Binder substitutions against bacterial flavodoxin

Flavodoxin target: MTRILIIYHSQTGNTQKMAKAVFEGASAVEDVDVDLKQAASATLEDLLSCDGLAVGTPENFGYMSGMLKDFFDRTYLGAQNKVFRKPFVIFVSAGNDGTGALNSIERIALGYKFKKVFNPVIARGKITDDILEKCRELGGTLAAGCAMGIY

Starting minibinder: NKYHLTMRLVLILPELAVYFGNEAMRDGLEDVRENGGSESDAERVRREVTERGERTKAKLEKLERKVLEAMQ

This is the structural model for those sequences.
């Protein structure tokens, strides 16, 4: 069964709202097992065993959250040469930008050799219904592509 | 109906499959070259990507039939 892992960190709840919408979108796809975890609880085994990965973070001082960075720090060496072209997508909650957090994740993803399979979603300011719909599309597209073997 | 999201993707899925199939071939062959792999390794990559493409084509044909049946 196709497995989707969604990991995130959230301080004010904004990234959590986005993560729940990603989960809803992915869960709407038939024959997919979706796992939603906070970054602090996610493990190397979770990463290695998933068929597709969604990562979410607030932007903190132009960078990803420390708790998401901690997940990458804990998993990088163990994942080397084991996650080639693993499909992944990104979502970010920011005040007015979000590109610093996005860029920091993309730089790390180069080291893992993940395959970015859909455009990231960046929320600036309040989490709107439009942003939540984009998050559902993000999750659904990741899940459907993985289930169909497209990526 | 969970097929609603999947049905919206049906129109673009064949194009995505071609795109990502080509990307998988390019990425795989570049990885072999970068790691000093043999022509045997490159041929394995070509076979694996091609076989995956055939399985994906079969799944897409199945999905198309389900969508057409649901429209009746």
């Amino acid at each position: 069964m196709t497995r989707i892992l969604i990991i995130y960190h959230s301080q004010t709840g904004n990234t959590q709202k986005m993560a729940k919408a990603v989960f809803e979108g992915a869960s709407a796809v038939e024959d997919v097992d979706v796992d939603l975890k906070q970054a602090a609880s996610a493990t190397l085994e979770d990463l290695l065993s998933c068929d597709g990965l969604a990562v979410g973070t607030p932007e903190n001082f132009g960078y990803m959250s420390g708790m998401l960075k901690d997940f990458f720090d804990r998993t990088y060496l163990g994942a080397q040469n084991k996650v080639f072209r693993k499909p992944f997508v990104i979502f970010v909650s920011a005040g007015n930008d979000g590109t610093g957090a996005l860029n920091s994740i993309e730089r790390i993803a180069l080291g893992y050799k993940f395959k970015k399979v859909f455009n990231p979603v960046i929320a600036r300011g309040k989490i709107t219904d439009d942003i939540l719909e984009k998050c559902r599309e993000l999750g659904g597209t990741l899940a459907a592509g993985c289930a169909m073997g497209i990526y | 109906n969970k097929y609603h999201l999947t049905m919206r993707l049906v129109l673009i899925l064949p194009e995505l499959a071609v795109y990502f199939g080509n990307e998988a071939m390019r990425d795989g062959l570049e990885d072999v070259r970068e790691n000093g792999g043999s022509e045997s390794d490159a041929e394995r990559v070509r076979r694996e990507v091609t076989e995956r493409g055939e399985r994906t084509k079969a799944k897409l044909e199945k999905l198309e039939r389900k969508v057409l049946e649901a429209m009746q």

All structures and changes in binding described here are computed predictions, and none has been confirmed by measurement.

1. Do Phe20Tyr and Asp31Leu, in the binder's first helix, reduce its predicted hold on the target? Result: Yes, the hold is reduced. Phe20 packs against the target's Lys115, Val117, Ile150 and Tyr151; tyrosine adds a hydrogen bond to the Val117 backbone but leaves Lys115. Leu31 still touches target Phe84 but cannot keep aspartate's salt bridge to Lys113. Either loss could matter, and the starting sequence remains the working design.

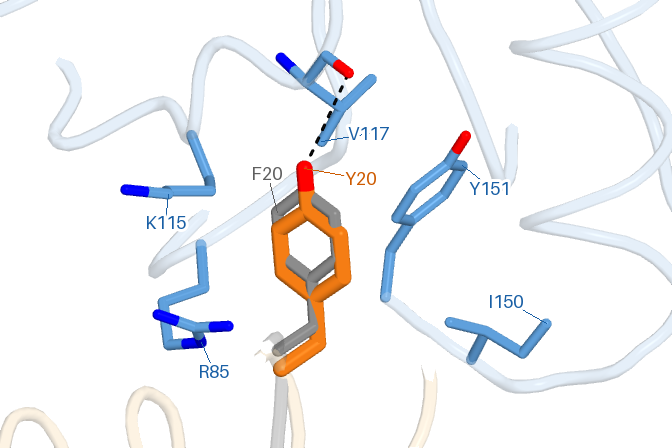
Phe20Tyr near Lys115, Val117, Ile150 and Tyr151, with the old side chain gray, the new one orange and target residues blue. The close-ups each come from a single predicted structure, whose polar contacts are dashed; the text counts only contacts that most of the models share.

2. Judge the mutant with Gly21Gln in the first helix and Arg52Lys in the second: does predicted binding drop? Result: No, it climbs. Neither residue at 21 makes steady target contact. Arg52 hydrogen-bonds to the target backbone at Gly149 and Tyr151 but lies near the like-charged Arg85, whereas Lys52 simply rests against Gly149. Less repulsion may help, though glutamine could also steady the helix. Both substitutions enter the working design.

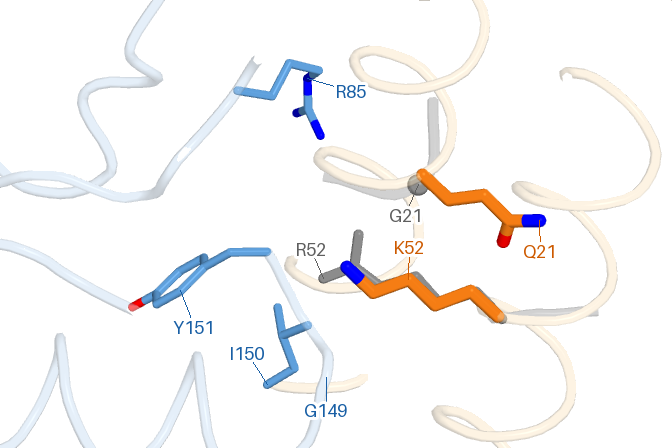
Arg52Lys and Gly21Gln, with target Arg85, Gly149, Ile150 and Tyr151.

3. Do Asp27Glu in the first helix and Glu54Lys in the second give better predicted affinity than the working design has? Result: No, about equal affinity. Either acid at 27 forms salt bridges with target Arg85 and Lys115, and position 54 has no lasting target contact with either charge. Neither substitution is kept.

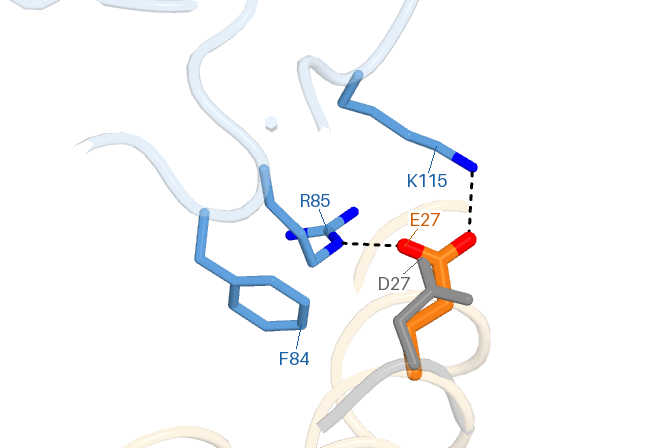
Asp27Glu beside target Phe84, Arg85 and Lys115.

4. Do Glu23Leu in the first helix and Lys52Phe improve predicted binding? Result: No, they make it far worse. The mutant cannot be placed reliably on the target, so its contacts are unknown. Leucine cannot replace Glu23's salt bridge to target Lys115, and phenylalanine puts a bulky ring where Lys52 meets target Gly149. Either could be responsible.

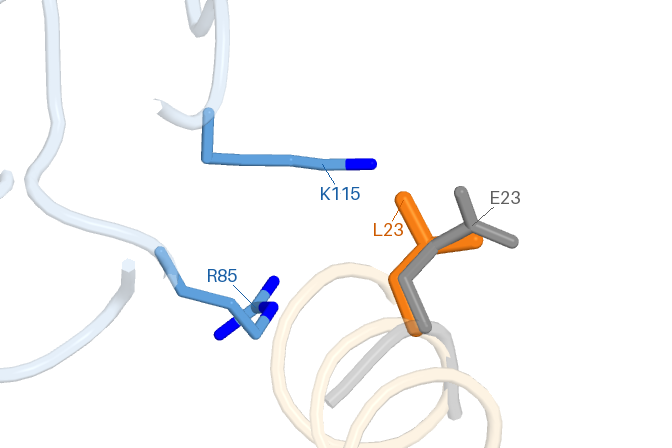
Glu23Leu near target Arg85 and Lys115, with the mutant laid onto the earlier pose.

5. Make a call on Ala24Val and Asp27His, both in the first helix: keep, cut or indifferent? Result: Cut; predicted binding worsens sharply. No dependable bound arrangement emerges. In the working design both residues lie against target Arg85, so branched valine may crowd it, while histidine gives up the negative charge that pairs with Arg85 and Lys115.

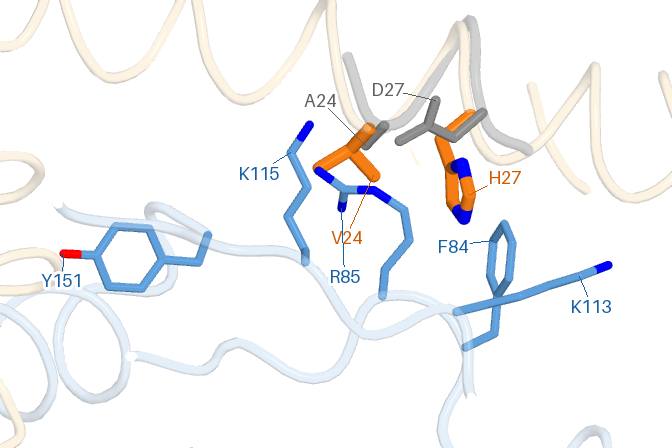
Asp27His and Ala24Val near target Phe84, Arg85 and Lys115, with the mutant laid onto the earlier pose.

6. After Leu13Ile and Asp27Glu, both in the first helix, is the binder expected to attach better? Result: No, about as before. Ile13 touches target Ile150 as leucine does, and Glu27 preserves the salt bridges to Arg85 and Lys115. The chemistry changes little, and the working design stands.

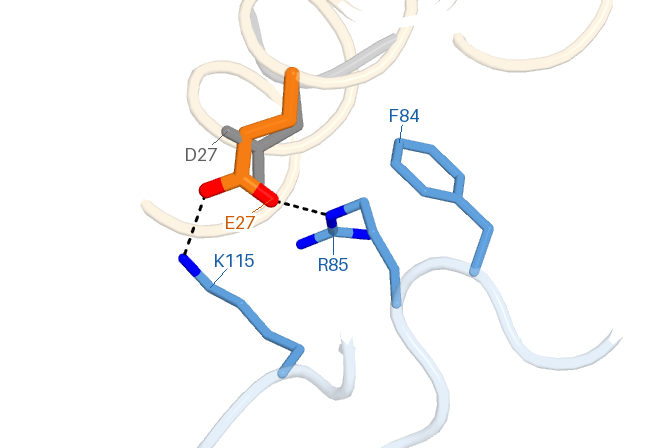
Asp27Glu with target Phe84, Arg85 and Lys115.

7. Do Phe20Leu and, in the second helix, Leu63Phe loosen the predicted hold? Result: Yes, the hold is reduced. Leu20 reaches target Ile150 and Tyr151 but no longer Lys115 or Val117, and binder Asp27 loses its bridge to Lys115. Phe63 keeps leucine's contact with target Met148. The smaller side chain at 20 seems the likelier cause.

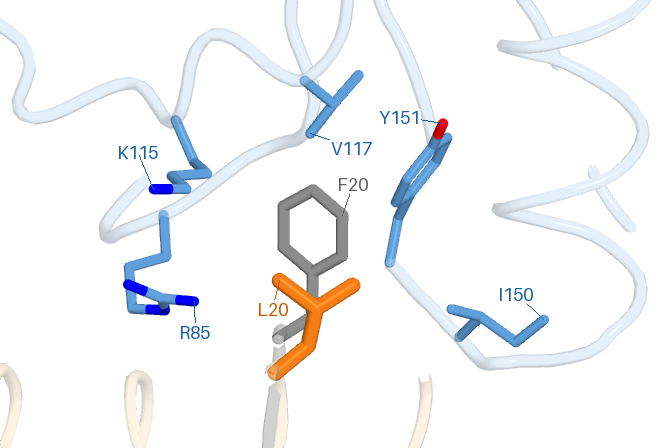
Phe20Leu among target Lys115, Val117, Ile150 and Tyr151.

8. Judge the Phe20Leu, Glu23Asp mutant: does predicted binding drop? Result: Yes, it drops steeply. Of the ring's target partners, Leu20 retains only Tyr151. The shorter Asp23 bridges to target Arg85 and Lys115 but stops packing against the lysine, and binder Asp27 again loses its Lys115 bridge. The new charge pairing apparently cannot make up for the lost packing.

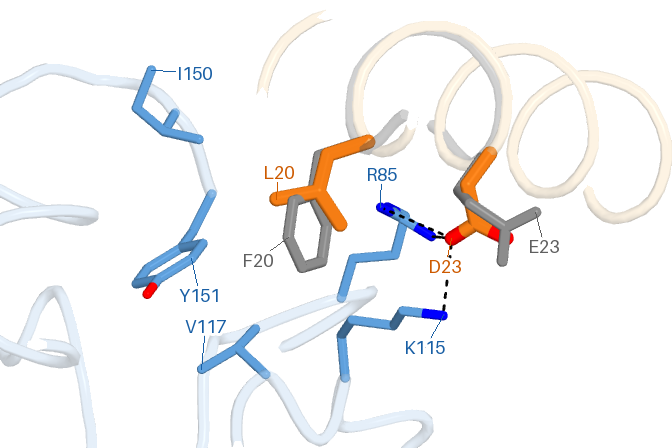
Phe20Leu and Glu23Asp, with target Arg85, Lys115, Val117, Ile150 and Tyr151.

9. Do Asp27Glu and, in the second helix, Leu60Ile give better predicted affinity than the working design has? Result: Yes, better affinity. Glu27 bridges only to target Arg85, and Ile60, like leucine, just grazes Met148 and Ile150. Elsewhere, binder Leu5 gains contact with target Gly25 and Glu137, and binder Leu9 with Gly140, while binder Asp31 leaves Phe84 and Lys113. This new packing may explain the gain, but neither substitution is tested alone. Both join the working design.

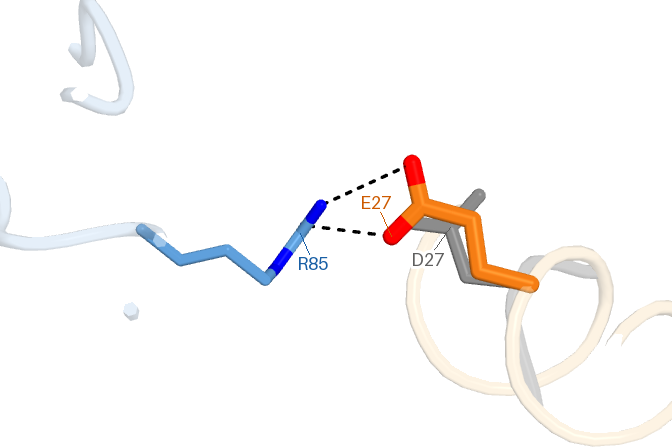
Asp27Glu beside target Arg85, with the old binder laid onto the new pose.

10. Do Glu27Gln and Leu63Met improve predicted binding? Result: No, they are roughly neutral. Gln27 replaces the salt bridge to target Arg85 with a hydrogen bond, and Met63 takes over leucine's packing against target Met148. A neutral polar partner for Arg85 appears adequate here, but neither substitution is adopted.

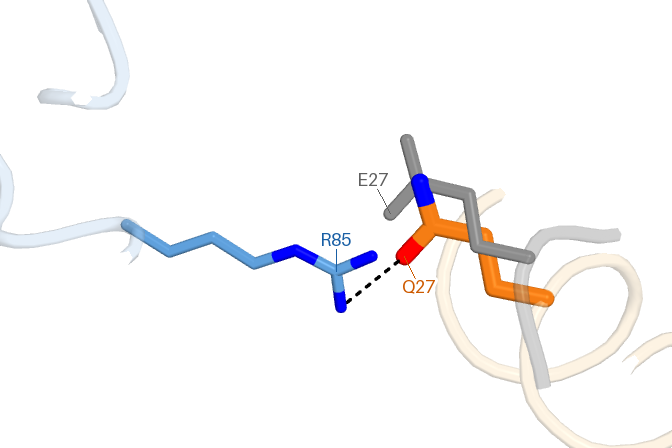
Glu27Gln beside target Arg85.

11. Keep, cut or indifferent: what is the call on Lys59His and Leu63Glu, both in the second helix? Result: Cut; predicted binding worsens. Both positions still touch target Met148, but the binder shifts, and its Leu5 and Leu9 lose their contacts with target Gly25, Glu137 and Gly140. A charged side chain at 63 may suit the nonpolar methionine poorly, though histidine could contribute.

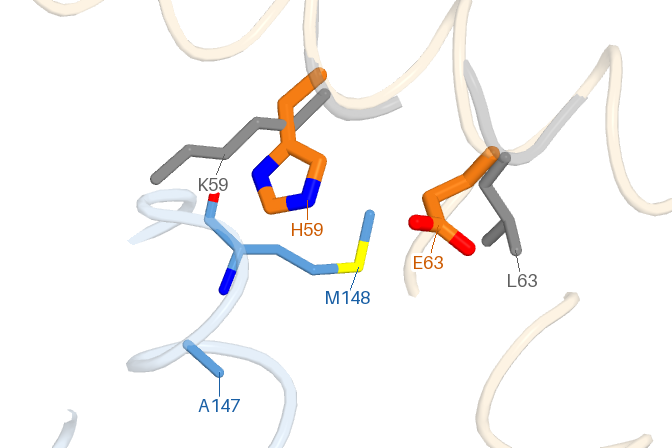
Lys59His and Leu63Glu near target Ala147 and Met148, with the old binder laid onto the new pose.

12. With Arg8Thr in the first helix and Ile60Trp, is the binder expected to attach better? Result: No, it attaches less well. Arg8's salt bridge to target Glu137 disappears, and the short threonine finds no steady partner. Trp60, for all its size, only brushes target Met148. Binder Leu5, Leu9 and Ile12 also lose packing, so the lost bridge may be only part of the cost.

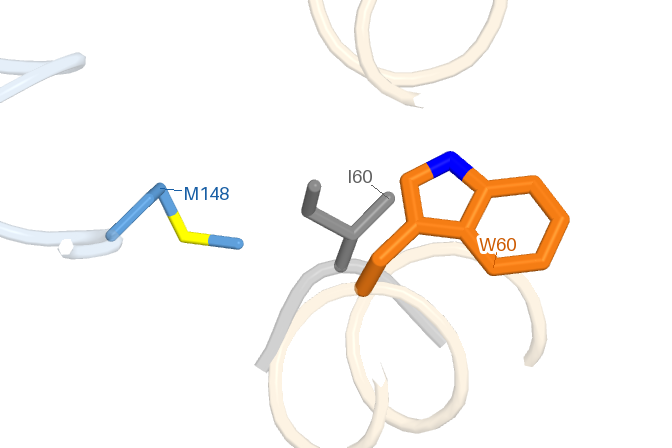
Ile60Trp near target Met148, with the old binder laid onto the new pose.

13. Do Leu5Phe, early in the first helix, and Glu27Arg reduce the predicted hold? Result: Yes, the hold is reduced. Phe5 keeps target Gly25 and trades Glu137 for Ala28, Arg136 and Gly140. Arg27 replaces a salt bridge with a positive charge close to target Arg85 and Lys115. Repulsion is a plausible cause, leaving the value of the larger residue at 5 unsettled.

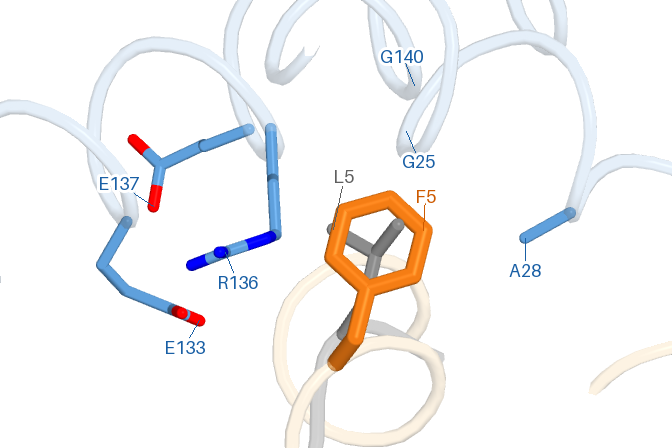
Leu5Phe among target Gly25, Ala28, Arg136, Glu137 and Gly140.

14. Judge the mutant with Leu9Ile in the first helix and Leu63Ile: does predicted binding drop? Result: Yes, it drops. Leu9 lies against target Gly140 and Thr141, whereas Ile9 makes no lasting contact. Ile63 still meets target Met148, but the binder moves, and its Leu5 and Ile12 lose packing. Isoleucine branches nearer the backbone, which may fit the target helix less well at position 9.

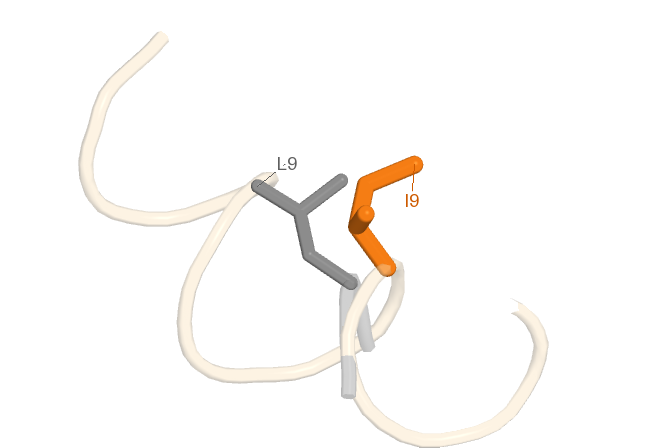
Leu9Ile, with the old binder laid onto the new pose and no target residue close enough to draw.

15. Do the reversions Glu27Asp and Lys52Arg give better predicted affinity than the working design has? Result: No, poorer affinity. Asp27 bridges to target Lys115 as well as Arg85. Arg52 keeps lysine's hydrogen bond to the Gly149 backbone but again sits near Arg85. The binder shifts, losing packing at its Leu5 and Leu9. This fits repulsion at 52 without isolating it.

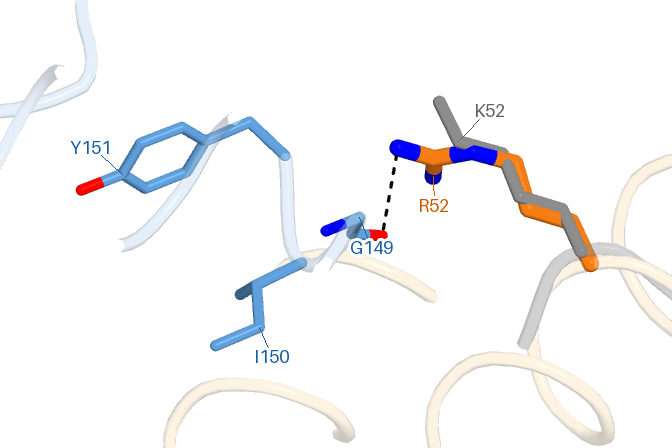
Lys52Arg near target Gly149, Ile150 and Tyr151, with the old binder laid onto the new pose.

16. Do Leu13Ile and Ile60Pro improve predicted binding? Result: No, they make it far worse. The mutant has no trustworthy placement on the target. Leu13 normally packs against target Ala144, Met148 and Ile150, while Ile60 touches only lightly. Since Ile13 is tolerated in mutant 6, proline disrupting the second helix is the likelier explanation.

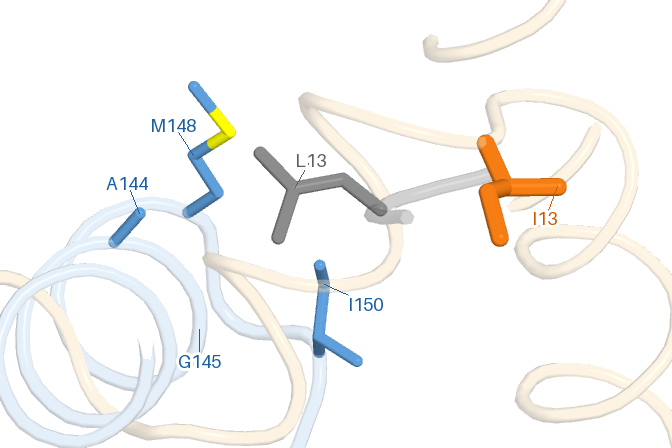
Leu13Ile near target Ala144, Met148 and Ile150, with the mutant laid onto the earlier pose.

17. What is the call on Thr56Ala and Leu63Phe, both in the second helix: keep, cut or indifferent? Result: Keep; predicted binding improves. Ala56 gives up threonine's hydrogen bond to the target's Met148 backbone but still packs against Ile150, and Phe63 stays on Met148. Binder Ile60 now packs against Ile150 and binder Leu16 against Tyr151, although Lys52 leaves Gly149. Closer nonpolar packing may outweigh the lost hydrogen bonds. The pair enters the working design, with neither credited alone.

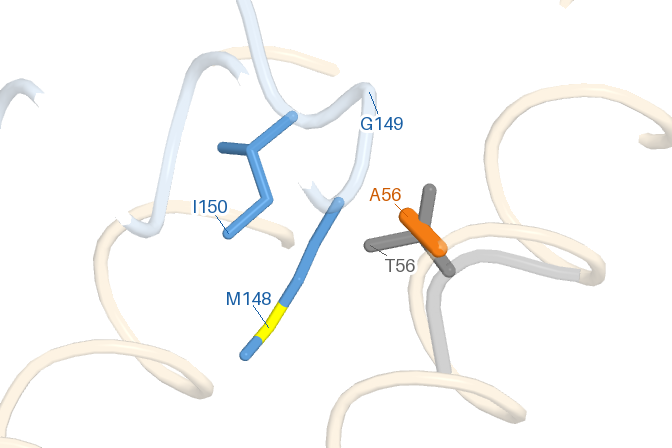
Thr56Ala beside target Met148, Gly149 and Ile150.

18. After Ile60Arg and Phe63Lys, is the binder expected to attach better? Result: No, it attaches far less well. Arg60 loses target Ile150 and hardly reaches Met148. Lys63 keeps Met148 and adds a salt bridge to target Glu30, but the binder shifts, and its Leu5 and Leu9 lose packing. Charges seem poorly suited to this nonpolar patch, and neither substitution is kept.

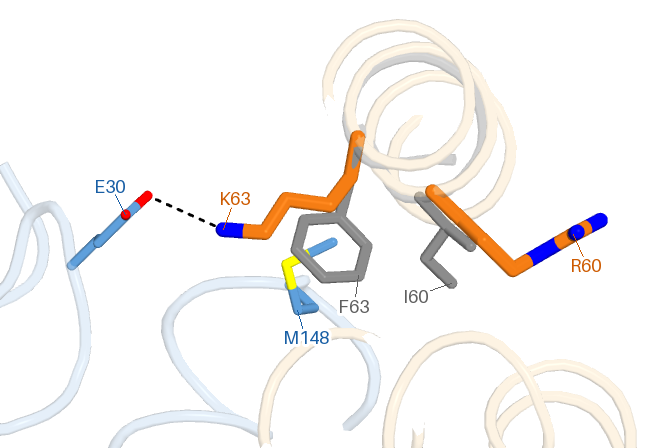
Phe63Lys and Ile60Arg near target Glu30 and Met148, with the old binder laid onto the new pose.

The best design overall is mutant 17, which carries Gly21Gln, Asp27Glu, Arg52Lys, Thr56Ala, Leu60Ile and Leu63Phe. It has a confidently modelled interface and is predicted to bind far better than the starting design.

Final sequence: NKYHLTMRLVLILPELAVYFQNEAMREGLEDVRENGGSESDAERVRREVTEKGERAKAKIEKFERKVLEAMQ

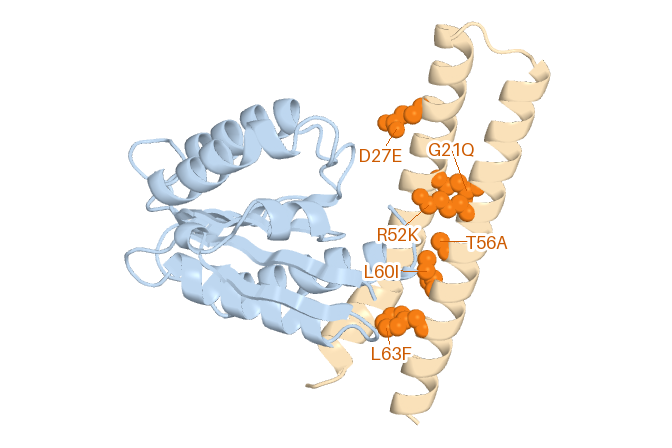
The final complex, with the target pale blue, the binder pale orange and side chains that differ from the start as orange spheres.

Because the substitutions come in pairs, preferences at single positions are inferences. The predictions favor nonpolar packing around the target's Met148, Ile150 and Tyr151, supplied by binder Leu13, Leu16, Ala17, Ala56, Ile60 and Phe63, with Phe20 also reaching Lys115 and Val117. Binder Leu5, Leu9 and Ile12 extend this surface toward target Gly25, Phe118, Glu137 and Gly140, and their packing repeatedly suffers in poorer mutants.

Around that surface, the predictions favor complementary charges: acids at binder 23 and 27 facing target Lys115 and Arg85, with glutamine tolerated at 27, and binder Arg8 and Lys66 facing target Glu137 and Glu30. They lean against arginine at binder 27 or 52 near target Arg85, charges at 60 or 63, proline within the second helix, and replacing Leu9 with isoleucine or Phe20 with a smaller side chain.